# Refining a minibinder against a cupin domain protein

The target was a cupin domain protein from Alphaproteobacteria.

Target sequence: MSKNLNPIVRSCATILTALAISSGAVAQDAALTDPDLYKTLFENDGVRVLEYRDEPGARTSMHEHPAFVVNALSAFERRLTLPDGKVLNRSFVPGQVLFSEGRTHMGENTGTTPTHIIMVELK

Starting binder: DKFSEMKEELKRMMRAHKRMLKAAEALEKEAKKTGDKNKEELVKFLKMAASAFRSQIKKMQRELIAENN

Predicted complex (target, then binder):
């Protein structure tokens, strides 16, 4: 490591060093990253059925799902953030169904009502 | 191309639907064998969810036909 940096350049070098250390985190299973929000209801060699509940303002960790089907049990609003910073805003009504490919994301309840869903993960 | 993407998505959705039905059947057999009421309720939910998902698959099938025409 070079110690020849000027005092002014030190601030810039620190910033650049922090950016160079960015985002080595490995996405993990949702039931492991957010065990207080996800509850396993059923699991076999083909599927895992999770129940998810949260309150307005709640956020998950960045986590990974295989392909899944979401079934909304309540009306709610969510913001999903992908690893590259892309944001998806979604609204749900009770009975609504959504299929998604496997992905890594974090989610936030951006509405005024609880999130309540049953998620069927496809192994 | 949009048409190709829709076809691939439809294939994945159809496979997912089959797996949901298969899971509901497996859970139903277990629930009947053991008399587990919680599993009986989950079976009812999975069947309803699979039915709602089938409706979405049918919508996509109609959209695929329209896109091809």
């Amino acid at each position: 490591m070079s110690k020849n940096l000027n005092p002014i350049v030190r601030s810039c070098a620190t910033i650049l060093t922090a950016l160079a250390i960015s985002s080595g985190a490995v996405a993990q299973d949702a039931a492991l990253t957010d065990p207080d929000l996800y509850k396993t209801l059923f699991e076999n060699d083909g599927v895992r059925v999770l129940e998810y509940r949260d309150e307005p303002g709640a956020r998950t960790s960045m986590h990974e799902h295989p392909a899944f089907v979401v079934n909304a049990l309540s009306a709610f609003e969510r913001r999903l953030t992908l690893p590259d910073g892309k944001v998806l805003n979604r609204s749900f009504v009770p009975g609504q169904v959504l299929f998604s490919e496997g992905r890594t994301h974090m989610g936030e309840n951006t509405g005024t009502t609880p999130t309540h869903i049953i998620m069927v993960e496809l192994k | 191309d949009k048409f190709s993407e829709m076809k691939e998505e439809l294939k994945r959705m159809m496979r997912a639907h089959k797996r949901m039905l298969k899971a509901a059947e497996a859970l139903e057999k277990e629930a009947k064998k053991t008399g587990d009421k919680n599993k009986e309720e989950l079976v009812k939910f999975l069947k309803m969810a699979a039915s709602a998902f089938r409706s979405q698959i049918k919508k996509m099938q109609r959209e695929l036909i329209a896109e091809n025409n």

All the structures and binding effects described here were predicted by computer, and none was measured at the bench.

## 1. Arg12Gln and Leu46Ser

The starting binder served as the incumbent. Its Arg12, on helix 1, lay against target Phe99 and formed a salt bridge with Glu101, while its Leu46, on helix 2, only grazed target Val49 and Val120.

Predicted binding was far weaker, and the mutant could not be placed reliably. Either swap could have been responsible, since one removed a charge pair and the other a hydrophobic side chain.

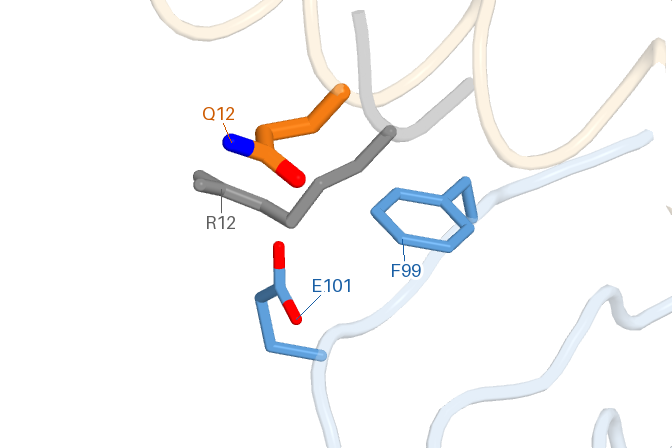
Arg12Gln beside target Phe99 and Glu101, with the old side chain in gray, the new one in orange and target residues in blue. Each close-up shows one of several predicted models, with close polar atoms joined by dashes; only those that persist from model to model count as bonds in the text.

## 2. Leu27Tyr and Phe53Met

Binder Leu27 rested on target Phe42, and binder Phe53 spanned the target's strand residues Val69, Val97 and Phe99.

The mutant was predicted to bind worse. Tyr27 still met Phe42, now joined by binder Glu30, but Met53 held only Val69. Binder Met20 lost Val69, and binder Gln56 lost its hydrogen bond to the Val97 backbone. The swaps may have unsettled the fit around this hydrophobic patch.

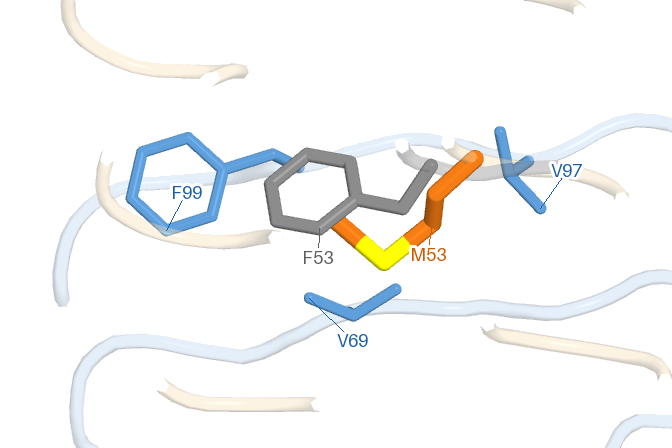
Phe53Met with target Val69, Val97 and Phe99.

## 3. Leu42Phe and Ala49Val

On helix 2, Leu42 sat against target Leu41, and Ala49 brushed target Asn71 and Val97.

Predicted binding was essentially unchanged. The new ring reached target Leu41, Phe42 and Val49, and the new valine met Asn71, which binder Phe45 no longer did. Extra hydrophobic bulk apparently fitted without adding much.

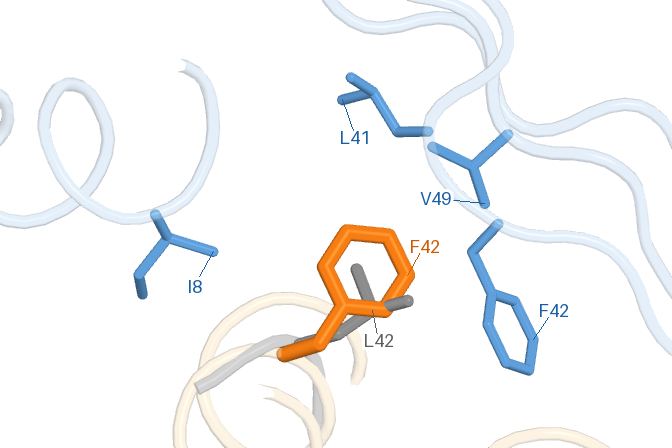
Leu42Phe near target Leu41, Phe42 and Val49, with the old binder laid onto the new pose.

## 4. Met13Gly and Leu46Lys

Binder Met13 leaned on target Phe99, while binder Leu46 lay just within reach of target Val49 and Val120.

This was a large predicted loss, with no dependable bound structure. Glycine removed a side chain and tends to loosen helices, while lysine brought a charge toward valines. Either might have been enough.

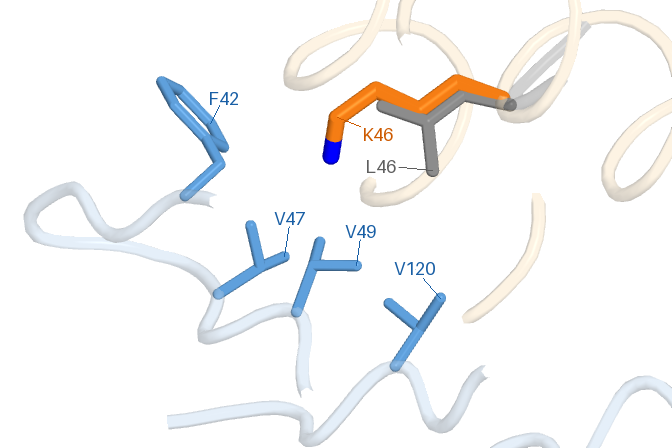
Leu46Lys near target Phe42, Val47, Val49 and Val120, with the mutant laid onto the earlier design's pose.

## 5. Glu9Ala and Gln56Glu

Binder Glu9 sat near the like charge of target Glu101, and binder Gln56 hydrogen-bonded to the backbone of target Val97.

The prediction hardly moved. Ala9 had no lasting target contact, and Glu56 only skimmed Val97. Relief from repulsion may have offset the lost hydrogen bond, or neither mattered much.

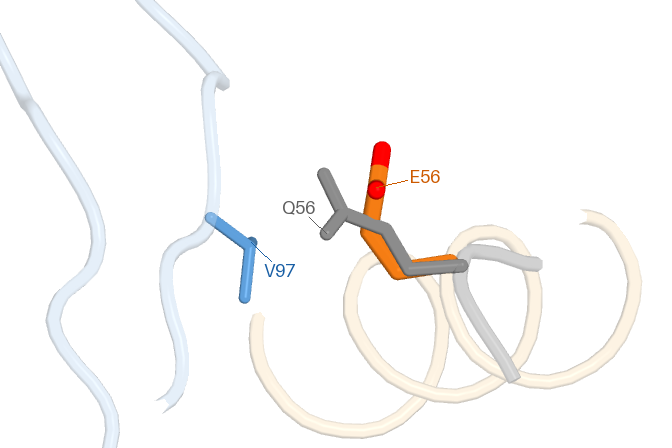
Gln56Glu beside target Val97.

## 6. Leu27Phe and Glu30Asp

Both helix 1 residues faced target Phe42, Leu27 closely and Glu30 only marginally.

The mutant was predicted to bind about as well as the incumbent. Phe27 covered target Leu41 and Phe42, while Asp30 fell out of contact. Binder Phe45 lost target Asn71, and the Gln56 hydrogen bond disappeared, so any benefit from the ring may have been cancelled elsewhere.

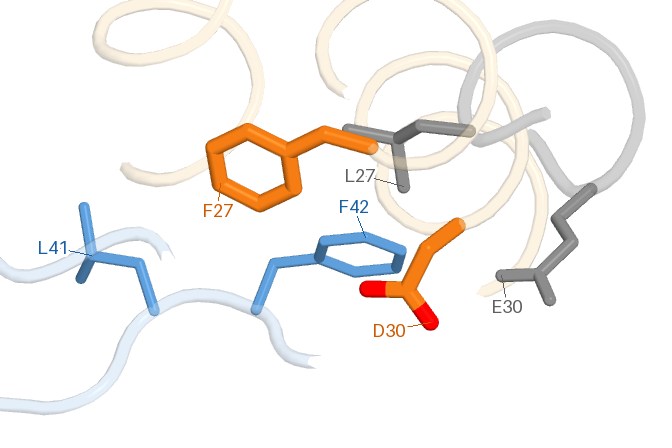
Leu27Phe and Glu30Asp with target Leu41 and Phe42.

## 7. Glu30Gln and Ala52Phe

Binder Glu30 made glancing contact with target Phe42, and the methyl group of binder Ala52 sat on target Val97.

The swaps were predicted to impair binding severely, and the position of the binder became uncertain. Crowding at 52 seemed the likelier cause, because a ring needs far more room than alanine, though neither swap was tested alone.

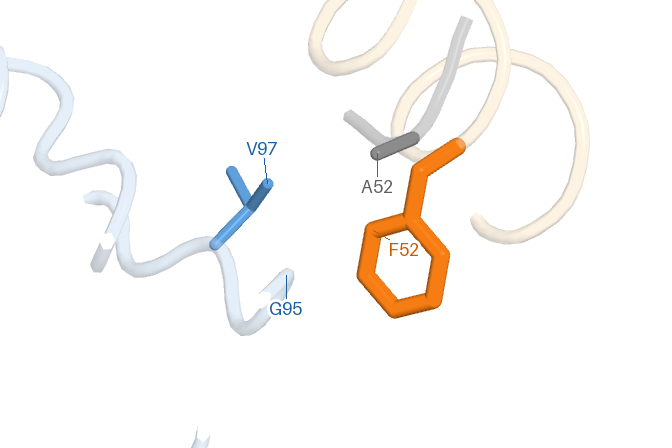
Ala52Phe near target Gly95 and Val97.

## 8. Ala23Met and Leu46Val

Ala23, on helix 1, nestled against target Val47. Leu46, on helix 2, lightly touched target Val49 and Val120.

Predicted binding fell sharply, and no trustworthy complex emerged. Methionine may have been too long for the alanine's place. Yet this was also the third heavy loss involving Leu46, hinting that the leucine mattered more than its sparse contacts suggested, perhaps by supporting the binder's fold.

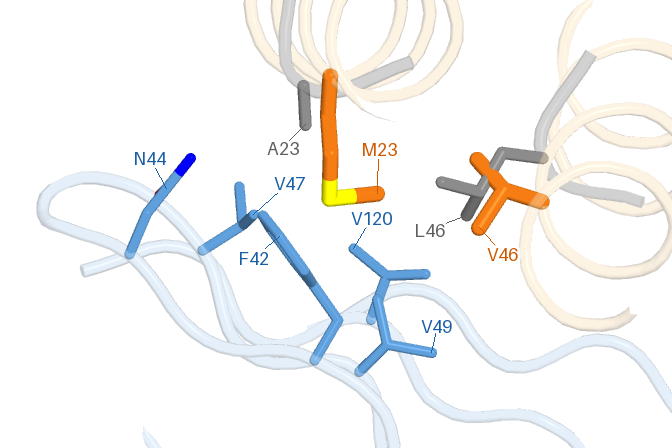
Ala23Met and Leu46Val among target Phe42, Asn44, Val47, Val49 and Val120.

## 9. Arg19Asp and Ala49Ser

Binder Arg19 hydrogen-bonded to the backbone of target loop residues Gly46 and Lys123 and lay along Leu122. Binder Ala49 grazed target Asn71 and Val97.

There was no clear predicted gain or loss. Asp19 kept only faint contact with target Val47 and Leu122, while Ser49 hydrogen-bonded to Asn71. Either that bond compensated, or the arginine's bonds were worth less than they appeared.

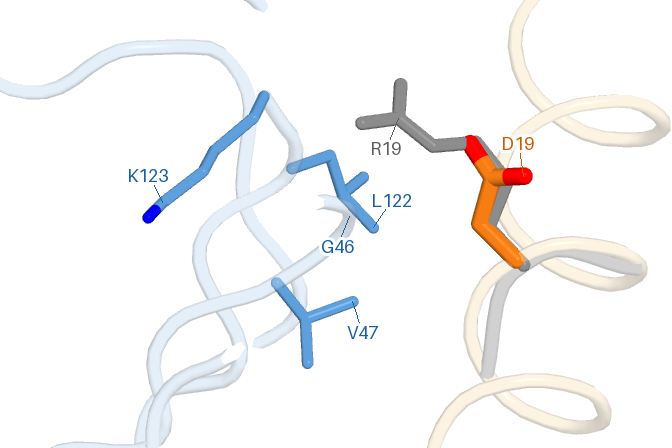
Arg19Asp with target Gly46, Val47, Leu122 and Lys123.

## 10. Glu9His and Leu27Val

On helix 1, Glu9 faced the negative charge of target Glu101, and Leu27 lay against target Phe42.

Predicted binding was stronger, and this mutant became the incumbent. His9 settled against target Phe99, and Val27 kept the Phe42 contact. Since alanine at 9 had removed the repulsion without a net gain, the new ring contact may have helped, though valine could equally have improved the fit.

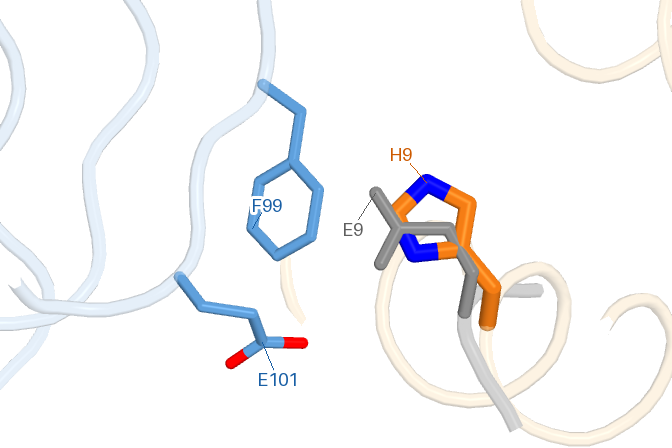
Glu9His beside target Phe99 and Glu101.

## 11. Arg12Asn and Ala50Val

In the new incumbent, Arg12 still lay against target Phe99 and paired with Glu101. Binder Ala50 had no consistent target contact.

Predicted binding stayed about level, and the incumbent remained. Asn12 touched both target residues and hydrogen-bonded to Glu101, while Val50 stayed clear. The salt bridge thus looked dispensable, which cast more suspicion on Leu46Ser in mutant 1.

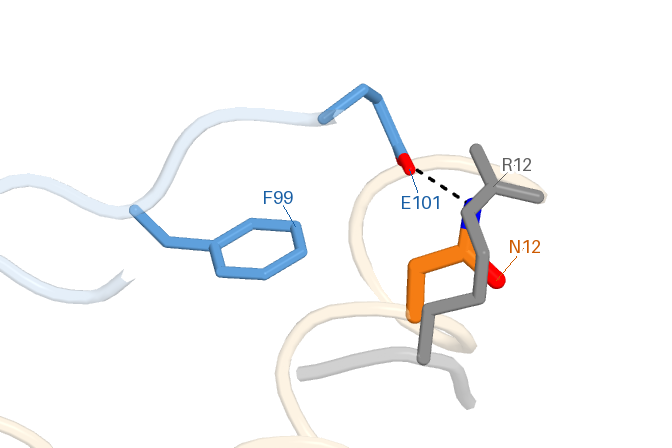
Arg12Asn with target Phe99 and Glu101.

## 12. Ala26Val and Phe53Ser

Binder Ala26 now rested on target Phe42, and binder Phe53 covered target Val69, Val97 and Phe99.

The mutant was predicted to bind much worse, with no well-defined docking position. A small, polar serine would have left that hydrophobic patch poorly covered, although valine might also have crowded Phe42.

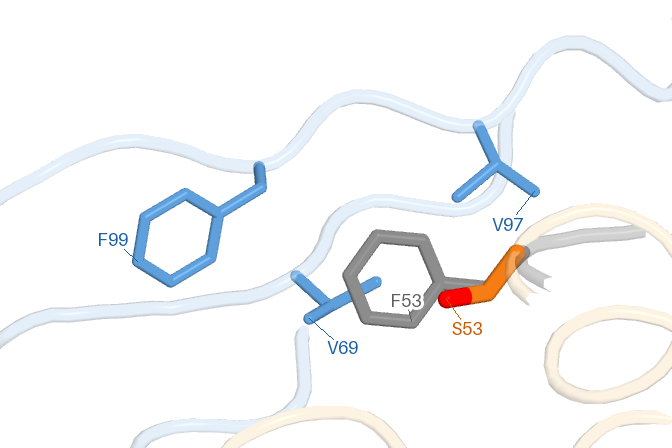
Phe53Ser facing target Val69, Val97 and Phe99.

## 13. Arg19Tyr and Glu30Lys

Binder Arg19 held the backbone of target Gly46 and Lys123 and touched Leu122, while binder Glu30 skimmed target Phe42.

A steep predicted loss followed, leaving the binding geometry unresolved. Aspartate had been tolerated at 19, so lost hydrogen bonds alone were a weak explanation. Tyrosine's bulk or the reversed charge at 30 might have been responsible.

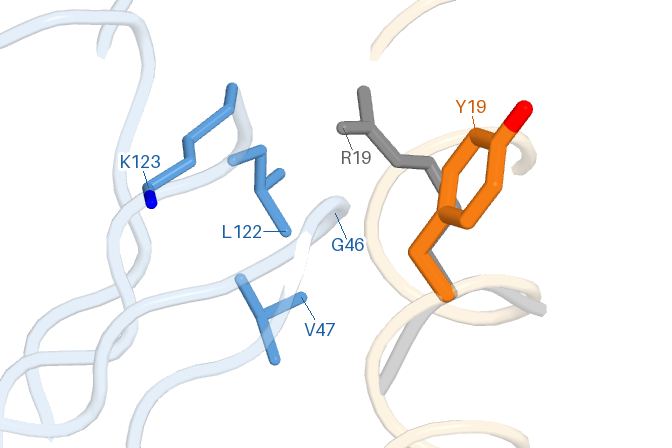
Arg19Tyr near target Gly46, Val47, Leu122 and Lys123, with the mutant laid onto the earlier design's pose.

## 14. Glu30Ile and Phe45Ile

Glu30, on helix 1, barely reached target Phe42. Phe45, on helix 2, leaned on Leu73 in a target loop.

The pair was predicted to improve binding greatly, and the mutant replaced the incumbent. Ile30 sat firmly against Phe42, while Ile45 touched both Leu73 and target Ile118. Isoleucine plausibly suited an aromatic neighbor better than a carboxylate did, and may have fitted more snugly than the ring at 45. The credit could not be divided.

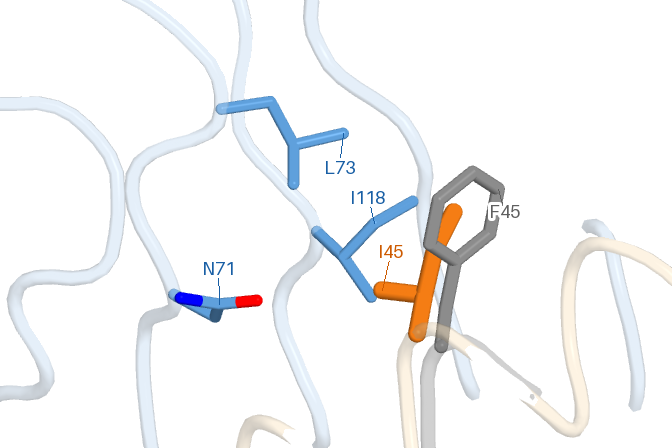
Phe45Ile with target Asn71, Leu73 and Ile118.

## 15. Ala16Leu and Ala52Glu

Both binder alanines lay against target strands, Ala16 on Phe99 and Ala52 on Val97.

Predicted binding was much weaker. Leu16 reached target Phe68, Val69, Phe99 and Leu122, and Glu52 stayed on Val97, but binder Arg12 lost Phe99. Despite its wider reach, leucine may have wedged the helix outward, and glutamate placed a charge against a nonpolar side chain.

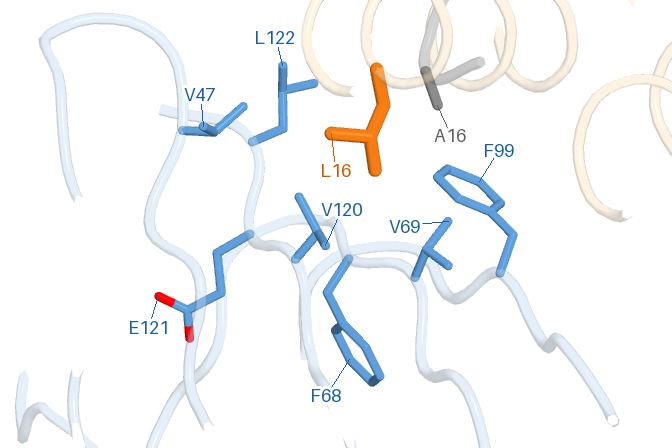
Ala16Leu among target residues including Phe68, Val69, Phe99 and Leu122.

## 16. Met13Tyr and Leu42Tyr

Binder Met13 contacted target Phe99, and binder Leu42 bridged target Leu41 and Val49.

The result was a large predicted loss and no convincing placement. Phenylalanine had been accommodated at 42 in the starting design, so the trouble may have been tyrosine's hydroxyl there, or a rigid ring replacing the flexible methionine at 13.

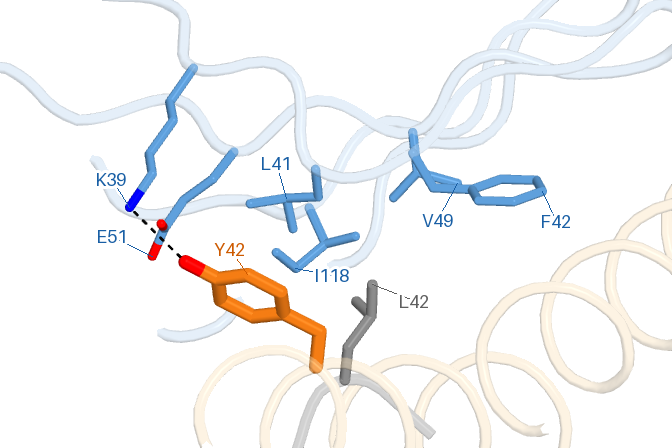
Leu42Tyr near target residues including Leu41, Phe42, Val49 and Ile118.

## 17. Leu42Asn and Phe53Ala

These helix 2 residues covered separate target patches, Leu42 on Leu41 and Val49, and Phe53 on Val69, Val97 and Phe99.

The mutant was predicted to bind far worse and could not be docked with confidence. One side chain had become polar and the other tiny, probably leaving too little hydrophobic surface to hold the helix down.

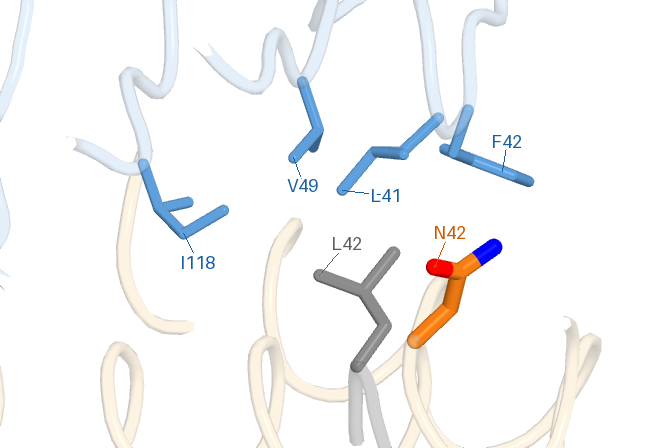
Leu42Asn with target Leu41, Phe42, Val49 and Ile118.

## 18. Leu46Arg and Ala52Met

Binder Leu46 lightly touched target Val49, Ile118 and Val120, while binder Ala52 rested on target Val97.

Predicted binding dropped steeply, and the arrangement of the complex was left in doubt. Arginine aimed a charge at a nonpolar surface, and methionine probably needed more room than was available. Every swap at either position had accompanied a large loss, though always with a partner swap.

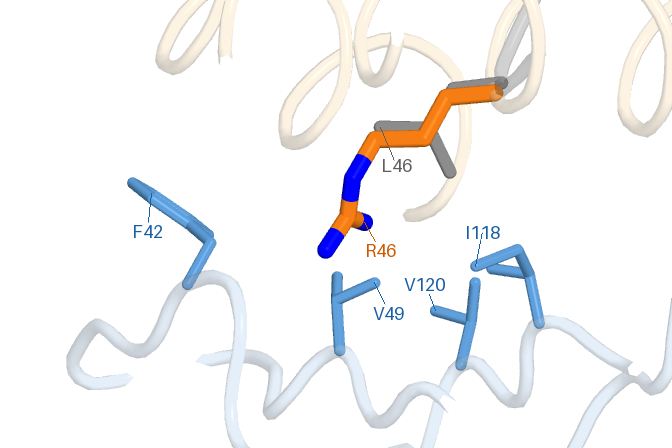
Leu46Arg near target Phe42, Val49, Ile118 and Val120, with the mutant laid onto the earlier design's pose.

## 19. Arg12Gly and Phe53Leu

Binder Arg12 touched target Phe99 and formed its salt bridge with Glu101. Binder Phe53 lay across target Val69, Val97 and Phe99.

This was a predicted gain, and the mutant became the incumbent. Gly12 and Leu53 only brushed their former partners, but binder Ala16 now met target Leu122, and binder Met20 met Val120. Smaller side chains may have let helix 1 settle closer. Leucine perhaps kept hydrophobic bulk that serine and alanine lacked, with a better shape than methionine, but the contacts did not fully explain the result.

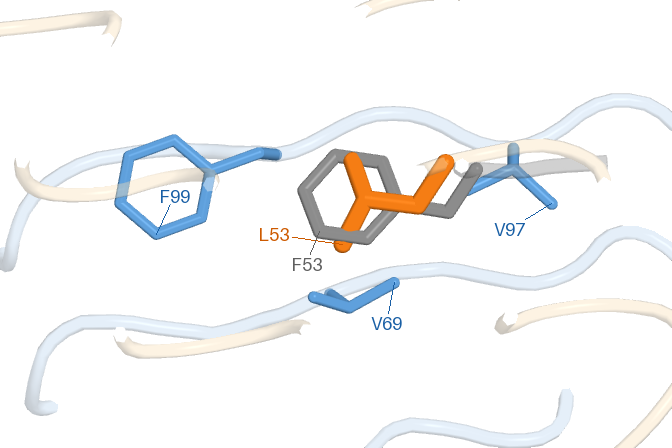
Phe53Leu with target Val69, Val97 and Phe99.

## What the predictions favored

Mutant 19 was the best design overall, with a confidently modelled interface and far stronger predicted binding than the start. It carried Glu9His, Arg12Gly, Leu27Val, Glu30Ile, Phe45Ile and Phe53Leu.

Final binder: DKFSEMKEHLKGMMRAHKRMLKAAEAVEKIAKKTGDKNKEELVKILKMAASALRSQIKKMQRELIAENN

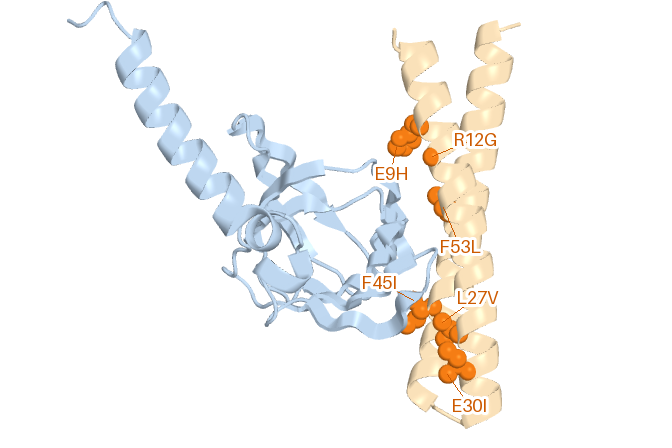
The final complex, with the target in pale blue, the binder in pale orange and side chains differing from the start as orange spheres.

The predictions favored close-fitting, mostly nonpolar side chains over the target's hydrophobic strands. On helix 1, His9 and Met13 met target Phe99, Met20 covered Val69 and Val120, and Ala26, Val27 and Ile30 gathered around Phe42. On helix 2, position 42 suited leucine or phenylalanine against target Leu41 and Val49, and Ile45 joined Leu73 and Ile118. Leucine was favored at binder positions 46 and 53 despite light contact.

Alanine was preferred at binder positions 16, 23, 26 and 52, facing target Phe99, Val47, Phe42 and Val97 respectively. Polar contacts seemed more negotiable. Binder Arg19 and Gln56 kept their hydrogen bonds to the target backbone, but each had been replaced without a net predicted loss, and the salt bridge to Glu101 was not needed.

With the caution that every swap came in a pair, the predictions argued against enlarging those alanines, replacing binder Leu46 or Met13, making position 42 polar, or cutting position 53 down to a very small side chain.